# Side-chain swaps in an antibody Fv against ThiS

The target is the thiamine biosynthesis protein ThiS from Desulfovibrio.

Target sequence: MNTPPEKPAARPAPTVSVLLQPEEKLLRLPRPKTVRQLLAALDLAEETALVARNGQLLTPDRRIWPDDELLVRTVTSSG

Starting Fv, numbered sequentially along each chain: VH: QVQLVQSGAEVKKPGASVKVSCKAFGYTFTHYDMHWVRQAPGQGLEWVGWIYPEDGLTNYAQKFQGRVTMTRDTSISTAYMELSRLRSDDTAVYYCARYGDTPNPTTIWGQGTMVTVSS VL: DIQMTQSPSSVSASVGDRVTIACRASESNIFGVNWYQQRPGKAPQLLIYATSNLASGVPSRFSGSGSGTDFTLTINSLQPEDFATYYCQQSYNRRWTFGGGTKLEIK

Predicted starting complex, target first:
Amino acid sequence: MNTPPEKPAARPAPTVSVLLQPEEKLLRLPRPKTVRQLLAALDLAEETALVARNGQLLTPDRRIWPDDELLVRTVTSSG
Amino acid sequence: QVQLVQSGAEVKKPGASVKVSCKAFGYTFTHYDMHWVRQAPGQGLEWVGWIYPEDGLTNYAQKFQGRVTMTRDTSISTAYMELSRLRSDDTAVYYCARYGDTPNPTTIWGQGTMVTVSS
Amino acid sequence: DIQMTQSPSSVSASVGDRVTIACRASESNIFGVNWYQQRPGKAPQLLIYATSNLASGVPSRFSGSGSGTDFTLTINSLQPEDFATYYCQQSYNRRWTFGGGTKLEIK
């Protein structure tokens, strides 16, 4: 007598929206808990990127919520 | 199966309060905002606010600030919206809703709770 | 909060028609708008997210477009099940604002 194995159903996961600049690329990502984690997920150093929400710059320790809309702009010094 | 199940219809007199519940099934209740949206008969959708169940943080539409209180009980995956000092123009269907998902967003809406405010 | 102005408030159309619904935001939102469909007596359903992306299970006759403050929903080849009310919505700063709705009626 065979009983098929029972697998747990995959659970949905929260996301955020990110607009990368200057590329103007819109991404949806699994929600990081902080700005620091967001930048790590994007492979960006904290000193090379600005993160804004609602027109306000965020420091790396700031919290990110589900469905946040975040602008991430890489900042380079041009000569 | 993901769903939101709301408490039953309410009839209230002006000046009273109403508390509507919304029980979540099939997803991690604490990981998403729970939004509340109302719709008066024959009218459009009106956002009331959200609660983030993990920590209980709330955000309310300006129109409802001071009259609405959103709470939750994470042990039973249930969100609540309480509206006080009711008046006849609060008569509406009240929905709870969750937005978001991976890879593409979806919405899950409760079935709606009719709240009737009449003398 | 960003205000959403939706037009027309109602439209009468025949099966097979092309229908366009407009939505204007009081401020530019680079993350765009969502569109919802609400059939009579039912809760709303997500139709389009981030201006132009179809939600799961939505037929390809629906499309969204726009940028800045001006957004449109287009239904090509209207079907009987499309008679409903349509709402645009923005979610800036996780605060939701809906347009006033457009009721689509059969001619």

Every structure and every change in binding described here is a prediction, not a measurement.

## The first heavy-chain loop and the third loops

Step 1 swaps heavy-chain tyrosine 32 to leucine. The tyrosine lies against target Ala13 and Pro14 and hydrogen-bonds to the backbone of Pro12 and Ala13. Computed binding goes down sharply, and the starting Fv remains the working design. The variant cannot be placed reliably on the target, perhaps because leucine offers neither the flat ring nor the hydroxyl.

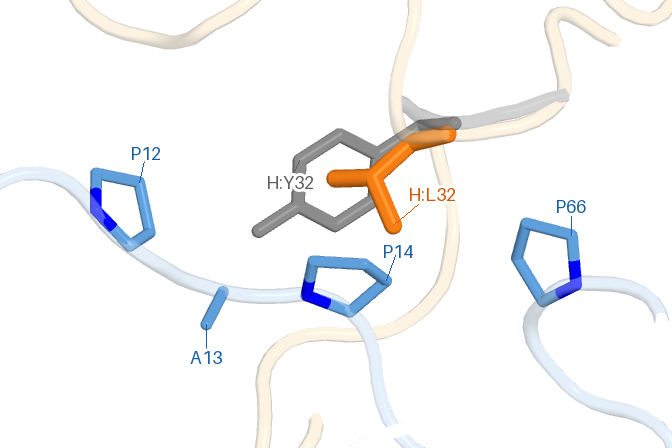
Heavy-chain tyrosine 32 to leucine, overlaid on the earlier pose, with the old side chain gray, the new one orange, and target Pro12, Ala13, Pro14 and Pro66 blue. Only one of the repeated predictions is pictured each time, with dashes for its possible hydrogen bonds; the discussion ignores those that don't recur across predictions.

Step 2 combines heavy-chain proline 105 to glycine with light-chain serine 91 to alanine. The proline rests on target Arg28, and the serine hydrogen-bonds to target Glu69. The pair is predicted to be very harmful. No dependable complex emerges. Glycine may loosen the loop and alanine lacks the hydroxyl, but their effects cannot be separated.

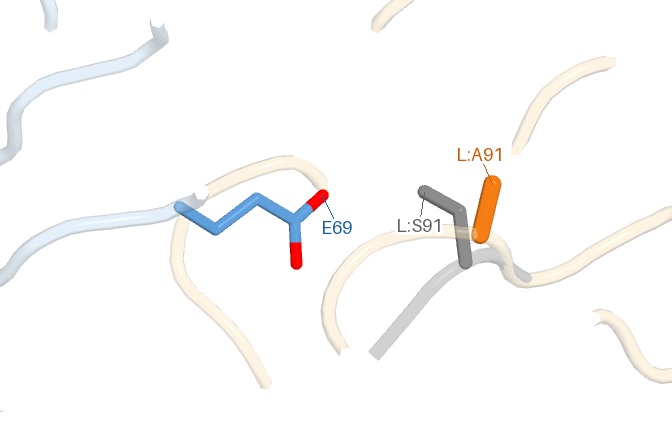
Light-chain serine 91 to alanine, overlaid on the earlier pose beside target Glu69.

Step 3 changes heavy-chain histidine 31 to aspartate and heavy-chain aspartate 33 to asparagine. The histidine touches target Pro14, while Asp33 sits near target Asp67. The calculation strongly favors the pair, and both swaps enter the working design.

Heavy-chain Asp31 still touches Pro14, and Asn33 hydrogen-bonds to target Asp67 and the Pro66 backbone. Elsewhere, heavy-chain Asp55 gains a bond to target Trp65, and heavy-chain Asp101 to target Ala13 and Arg28, while some contacts lapse, including that of light-chain Ser91 with target Glu69. Replacing repulsion between acids with a hydrogen bond is a plausible explanation, although neither swap is tested alone.

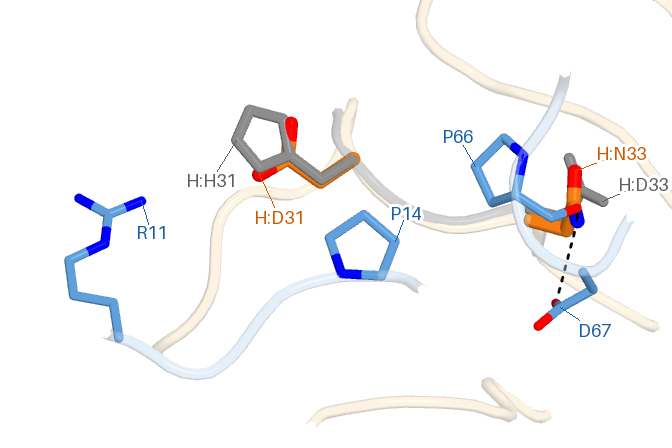
Heavy-chain histidine 31 to aspartate and aspartate 33 to asparagine, with target Arg11, Pro14, Pro66 and Asp67.

## Around target Arg63 and Trp65

Step 4 takes heavy-chain tyrosine 52 to asparagine and light-chain tyrosine 49 to leucine. Tyr52 hydrogen-bonds to target Arg31 and covers Trp65 and Pro66, whereas Tyr49, in the framework, only grazes target Arg28. The result is computed to be unfavorable. Light-chain Leu49 settles against target Leu26 and Arg28, but heavy-chain Asn52 hardly reaches Trp65, and heavy-chain Glu54 and Asp55 lose their salt bridges to target Arg63. Those losses probably outweigh the new packing.

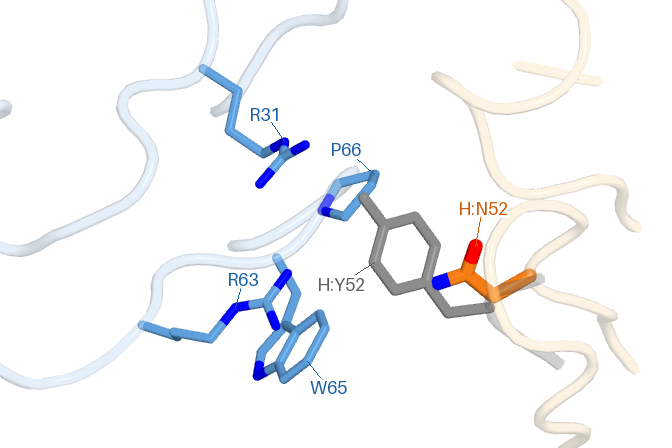
Heavy-chain tyrosine 52 to asparagine, with target Arg31, Arg63, Trp65 and Pro66.

Step 5 swaps the same heavy-chain tyrosine 52 to aspartate, along with heavy-chain aspartate 55 to glutamate. Asp55 forms a salt bridge with target Arg63 and a hydrogen bond with Trp65. Computed binding goes down. Glu55 keeps the bridge but not the hydrogen bond, and Asp52 merely brushes Trp65. Both small polar replacements at position 52 give up the ring's packing, which suggests that this patch prefers an aromatic partner, though each comes with another swap.

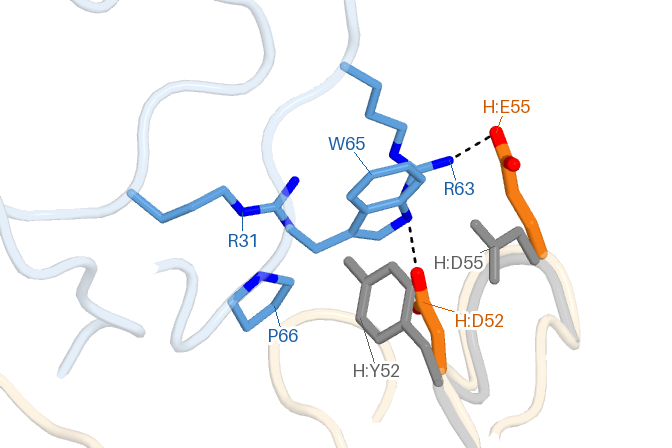
Heavy-chain tyrosine 52 to aspartate and aspartate 55 to glutamate, with target Arg31, Arg63, Trp65 and Pro66.

Step 6 changes heavy-chain leucine 57 to tyrosine, where the leucine leans on target Trp65. This is predicted to be highly deleterious. The model finds no convincing placement, so the reason is a guess: the longer, rigid side chain may not fit beside the tryptophan.

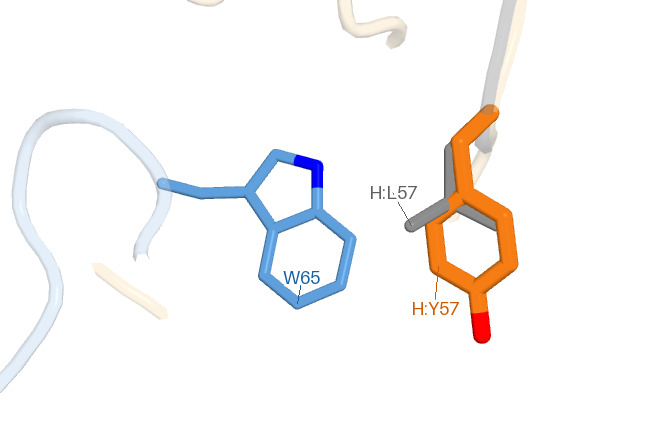
Heavy-chain leucine 57 to tyrosine, overlaid on the earlier pose beside target Trp65.

## The target's acidic stretch, Asp67 to Glu69

Step 7 pairs heavy-chain tyrosine 99 to lysine with light-chain arginine 94 to serine. The tyrosine skims target Asp67, while the arginine lies along target Trp65, Asp67 and Asp68, forming a salt bridge with the last. The calculation strongly disfavors the variant, and its binding geometry is uncertain. A lysine near these acids might seem to replace the lost charge, but where that charge sits probably matters.

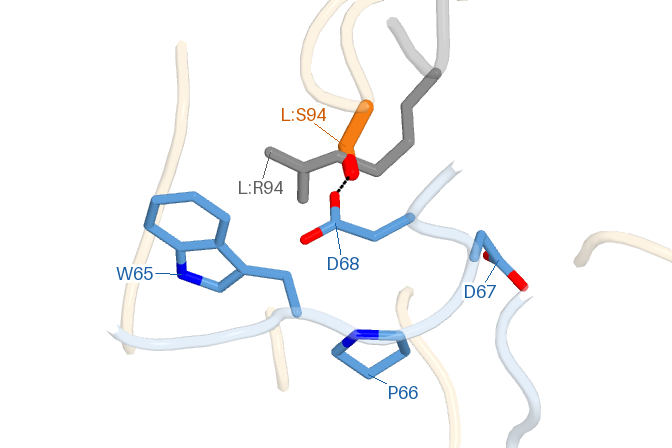
Light-chain arginine 94 to serine, with target Trp65, Pro66, Asp67 and Asp68.

Step 8 swaps light-chain tyrosine 92 to aspartate. The tyrosine touches and hydrogen-bonds to target Asn54. Computed binding goes up, and the swap joins the working design. Asp92 itself makes only glancing contact with target Asn54 and Glu69. However, light-chain Ser91 regains its bond to Glu69, and light-chain Phe31 picks up target Leu71. The benefit may be indirect, with a smaller residue letting its neighbors settle.

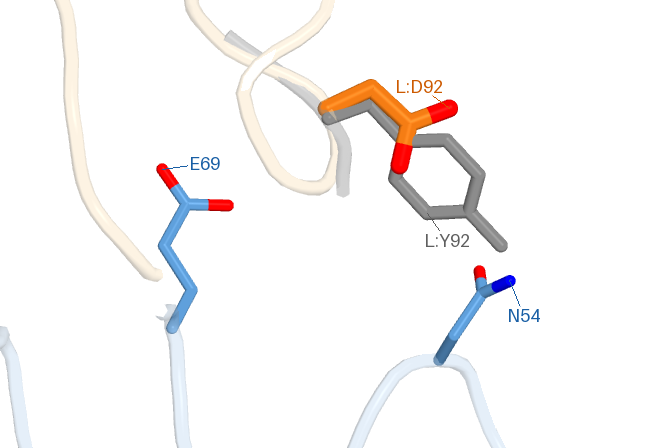
Light-chain tyrosine 92 to aspartate, with target Asn54 and Glu69.

## The target's loops and hydrophobic strands

Step 9 changes heavy-chain aspartate 31 to tyrosine and heavy-chain aspartate 55 to glutamine. The first sits on target Pro14, and the second engages target Arg63 and Trp65. Together they are computed to be very unfavorable. There is no trustworthy complex to inspect, and crowding at Pro14 or the loss of a charge opposite Arg63 could each be responsible.

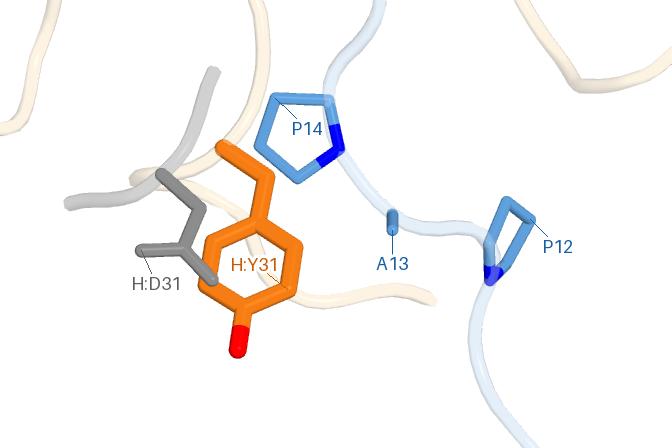
Heavy-chain aspartate 31 to tyrosine, with target Pro12, Ala13 and Pro14.

Step 10 takes heavy-chain leucine 57 to asparagine and light-chain phenylalanine 31 to aspartate. The leucine contacts target Trp65, and the phenylalanine spreads across the target's strands at Ser17, Val18, Leu19, Leu26, Glu69 and Leu71. Computed binding drops steeply, leaving no well-defined pose. An aspartate would be costly to bury among leucines and beside a glutamate, although the other swap may contribute too.

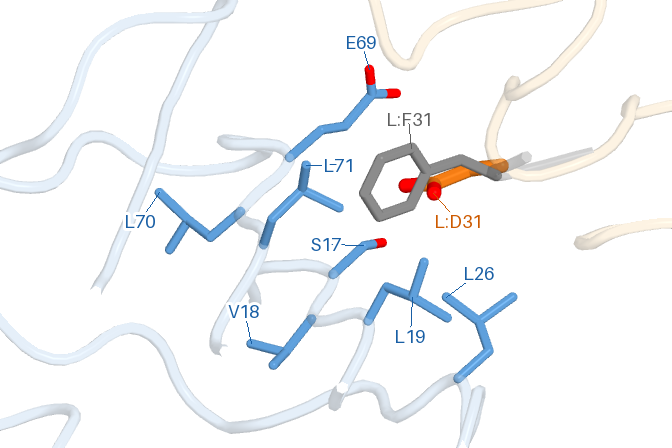
Light-chain phenylalanine 31 to aspartate, overlaid on the earlier pose near target Ser17, Leu19, Leu26 and Glu69.

Step 11 combines heavy-chain asparagine 33 to glutamate with heavy-chain aspartate 101 to serine. Asn33 bonds to target Pro66 and Asp67. Asp101 touches target Pro12, hydrogen-bonds to the Ala13 backbone, and uses its own backbone to bond to Arg28. The pair is predicted to be severely deleterious, and its contacts cannot be read with confidence. Glutamate presumably brings back the repulsion with Asp67, while serine may be too short to reach Ala13.

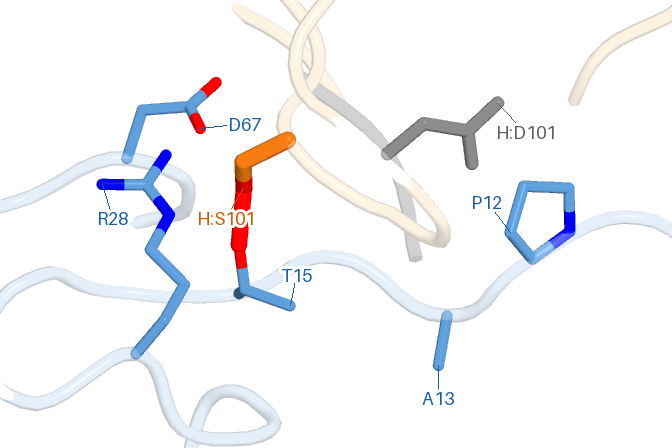
Heavy-chain aspartate 101 to serine, with target Pro12, Ala13, Thr15, Arg28 and Asp67.

Step 12 swaps only heavy-chain aspartate 101 to tyrosine, at that same junction of target Pro12, Ala13 and Arg28. It is heavily disfavored by the calculation. No reliable arrangement is found. A bulky ring probably suits this spot less well than a compact acid near an arginine.

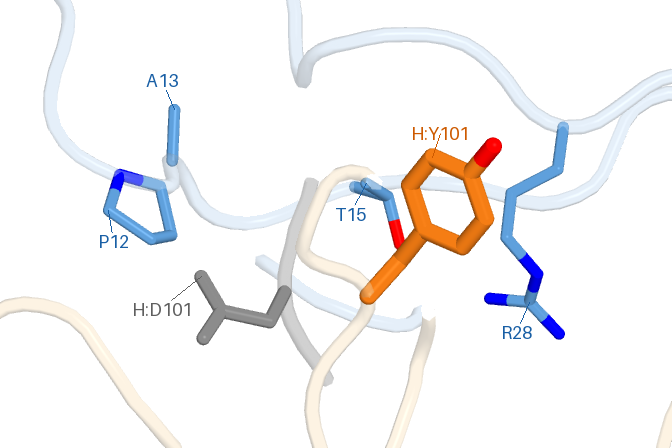
Heavy-chain aspartate 101 to tyrosine, with target Pro12, Ala13, Thr15 and Arg28.

Step 13 changes heavy-chain glutamate 54 to tyrosine and light-chain phenylalanine 31 to asparagine. The glutamate forms a salt bridge with target Arg63, and the phenylalanine covers the strands around target Leu19. The combination is predicted to be very harmful, with no credible docked structure. Even an uncharged polar residue may be a poor substitute for the phenylalanine, but removing the acid confounds that reading.

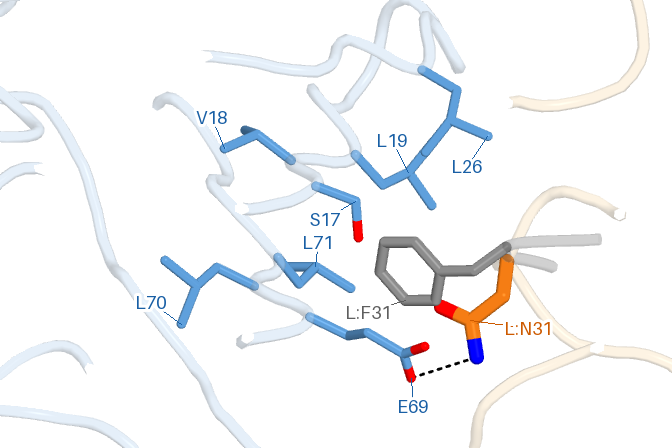
Light-chain phenylalanine 31 to asparagine, with target Ser17, Leu19, Leu26 and Glu69.

## Around target Ala13, Arg28 and Asp68

Step 14 makes the swaps heavy-chain aspartate 101 to tyrosine and heavy-chain threonine 102 to isoleucine. Both old residues hydrogen-bond to the backbone of target Ala13, and the threonine also nestles against Ala13, Thr15 and Pro30. Computed binding falls a long way, and the pose is unresolved. Isoleucine lacks threonine's hydroxyl, but Tyr101 alone already causes a large predicted loss, so this says little about position 102.

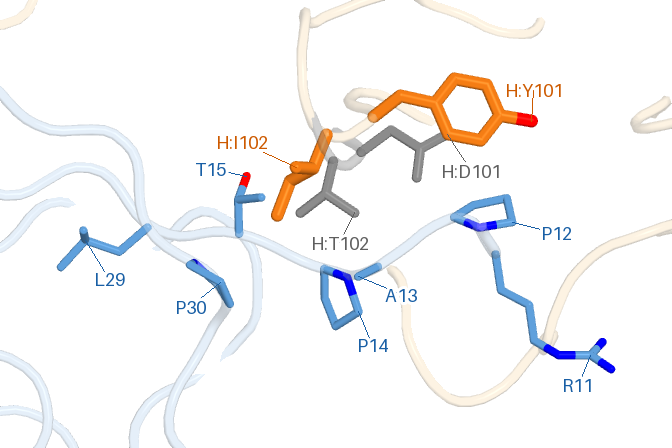
Heavy-chain aspartate 101 to tyrosine and threonine 102 to isoleucine, with target Pro12, Ala13, Thr15 and Pro30.

Step 15 pairs heavy-chain aspartate 55 to glutamate with light-chain arginine 94 to serine. The old residues form salt bridges with target Arg63 and Asp68, respectively. This variant is computed to be unfavorable. Heavy-chain Glu55 preserves the aspartate's contacts, although neighboring Glu54 loses its bridge and Thr102 loosens its hold on target Ala13. Light-chain Ser94 scarcely reaches the acidic stretch. The lost charge pairs probably account for the decline.

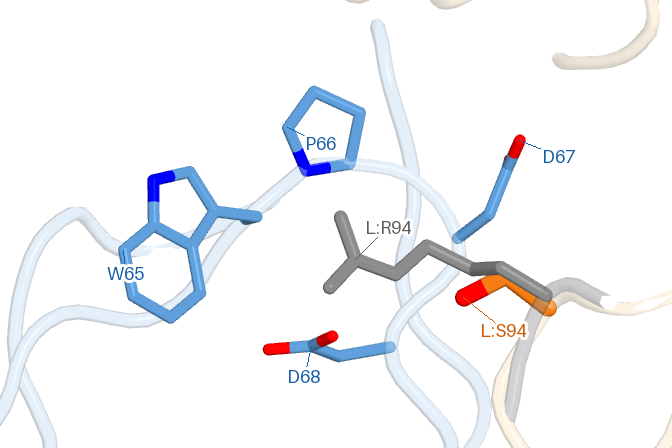
Light-chain arginine 94 to serine, beside target Trp65, Pro66, Asp67 and Asp68.

Step 16 changes heavy-chain proline 103 to lysine and light-chain tyrosine 49 to phenylalanine. The proline's backbone hydrogen-bonds to target Arg28, which the tyrosine only grazes. The pair is predicted to be beneficial and enters the working design. Lys103 now rests on target Pro12, and Phe49 on Arg28. Meanwhile, heavy-chain Asp55 and Leu57 lose their contacts with target Trp65, and heavy-chain Asp101 its bond to target Ala13. The new packing may compensate, but the contacts do not clearly explain the gain, and neither swap can be credited alone.

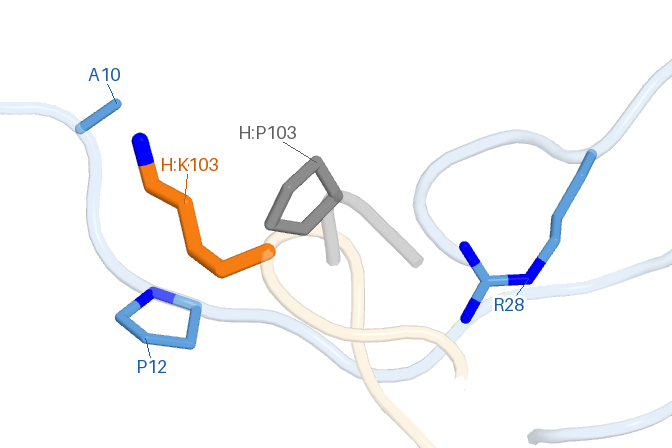
Heavy-chain proline 103 to lysine, with target Ala10, Pro12 and Arg28.

## The whole interface

The best design carries heavy-chain Asp31, Asn33 and Lys103 with light-chain Phe49 and Asp92, and its computed binding is far better than that of the starting Fv.

Final sequence: VH: QVQLVQSGAEVKKPGASVKVSCKAFGYTFTDYNMHWVRQAPGQGLEWVGWIYPEDGLTNYAQKFQGRVTMTRDTSISTAYMELSRLRSDDTAVYYCARYGDTKNPTTIWGQGTMVTVSS VL: DIQMTQSPSSVSASVGDRVTIACRASESNIFGVNWYQQRPGKAPQLLIFATSNLASGVPSRFSGSGSGTDFTLTINSLQPEDFATYYCQQSDNRRWTFGGGTKLEIK

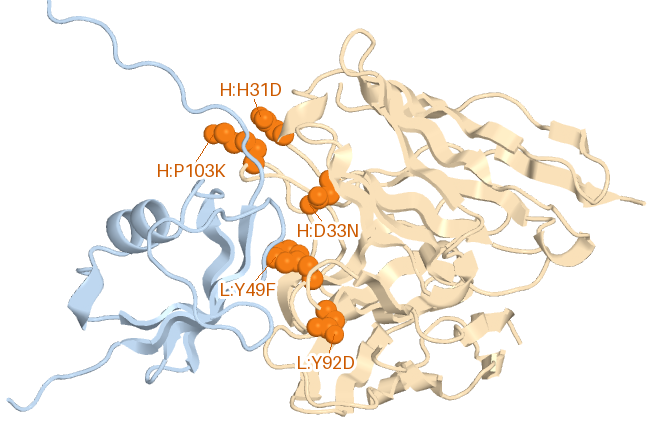
The final complex, with the target pale blue, the binder pale orange, and side chains that differ from the start as orange spheres.

The predictions favor a binder that matches the target's charges locally. That means acids at heavy-chain 54 and 55 facing target Arg63, arginine at light-chain 94 facing target Asp68, and neutral hydrogen-bonding residues, heavy-chain Asn33 and light-chain Ser91, facing target Asp67 and Glu69.

They also favor aromatic rings on the nonpolar patches: heavy-chain Tyr32 on target Ala13 and Pro14, heavy-chain Tyr52 on target Trp65 and Pro66, and light-chain Phe31 on the strands. Compact, polar heavy-chain Asp101 and Thr102 lie along target Pro12 and Ala13, and aspartate is preferred to tyrosine at light-chain 92.

The clearest things to avoid, each tested alone, are leucine at heavy-chain 32 and tyrosine at heavy-chain 57 or 101. On the weaker evidence of paired swaps, the predictions also disfavor an acid at heavy-chain 33, small polar residues at heavy-chain 52 or light-chain 31, and removal of the charged partners of target Arg63 and Asp68.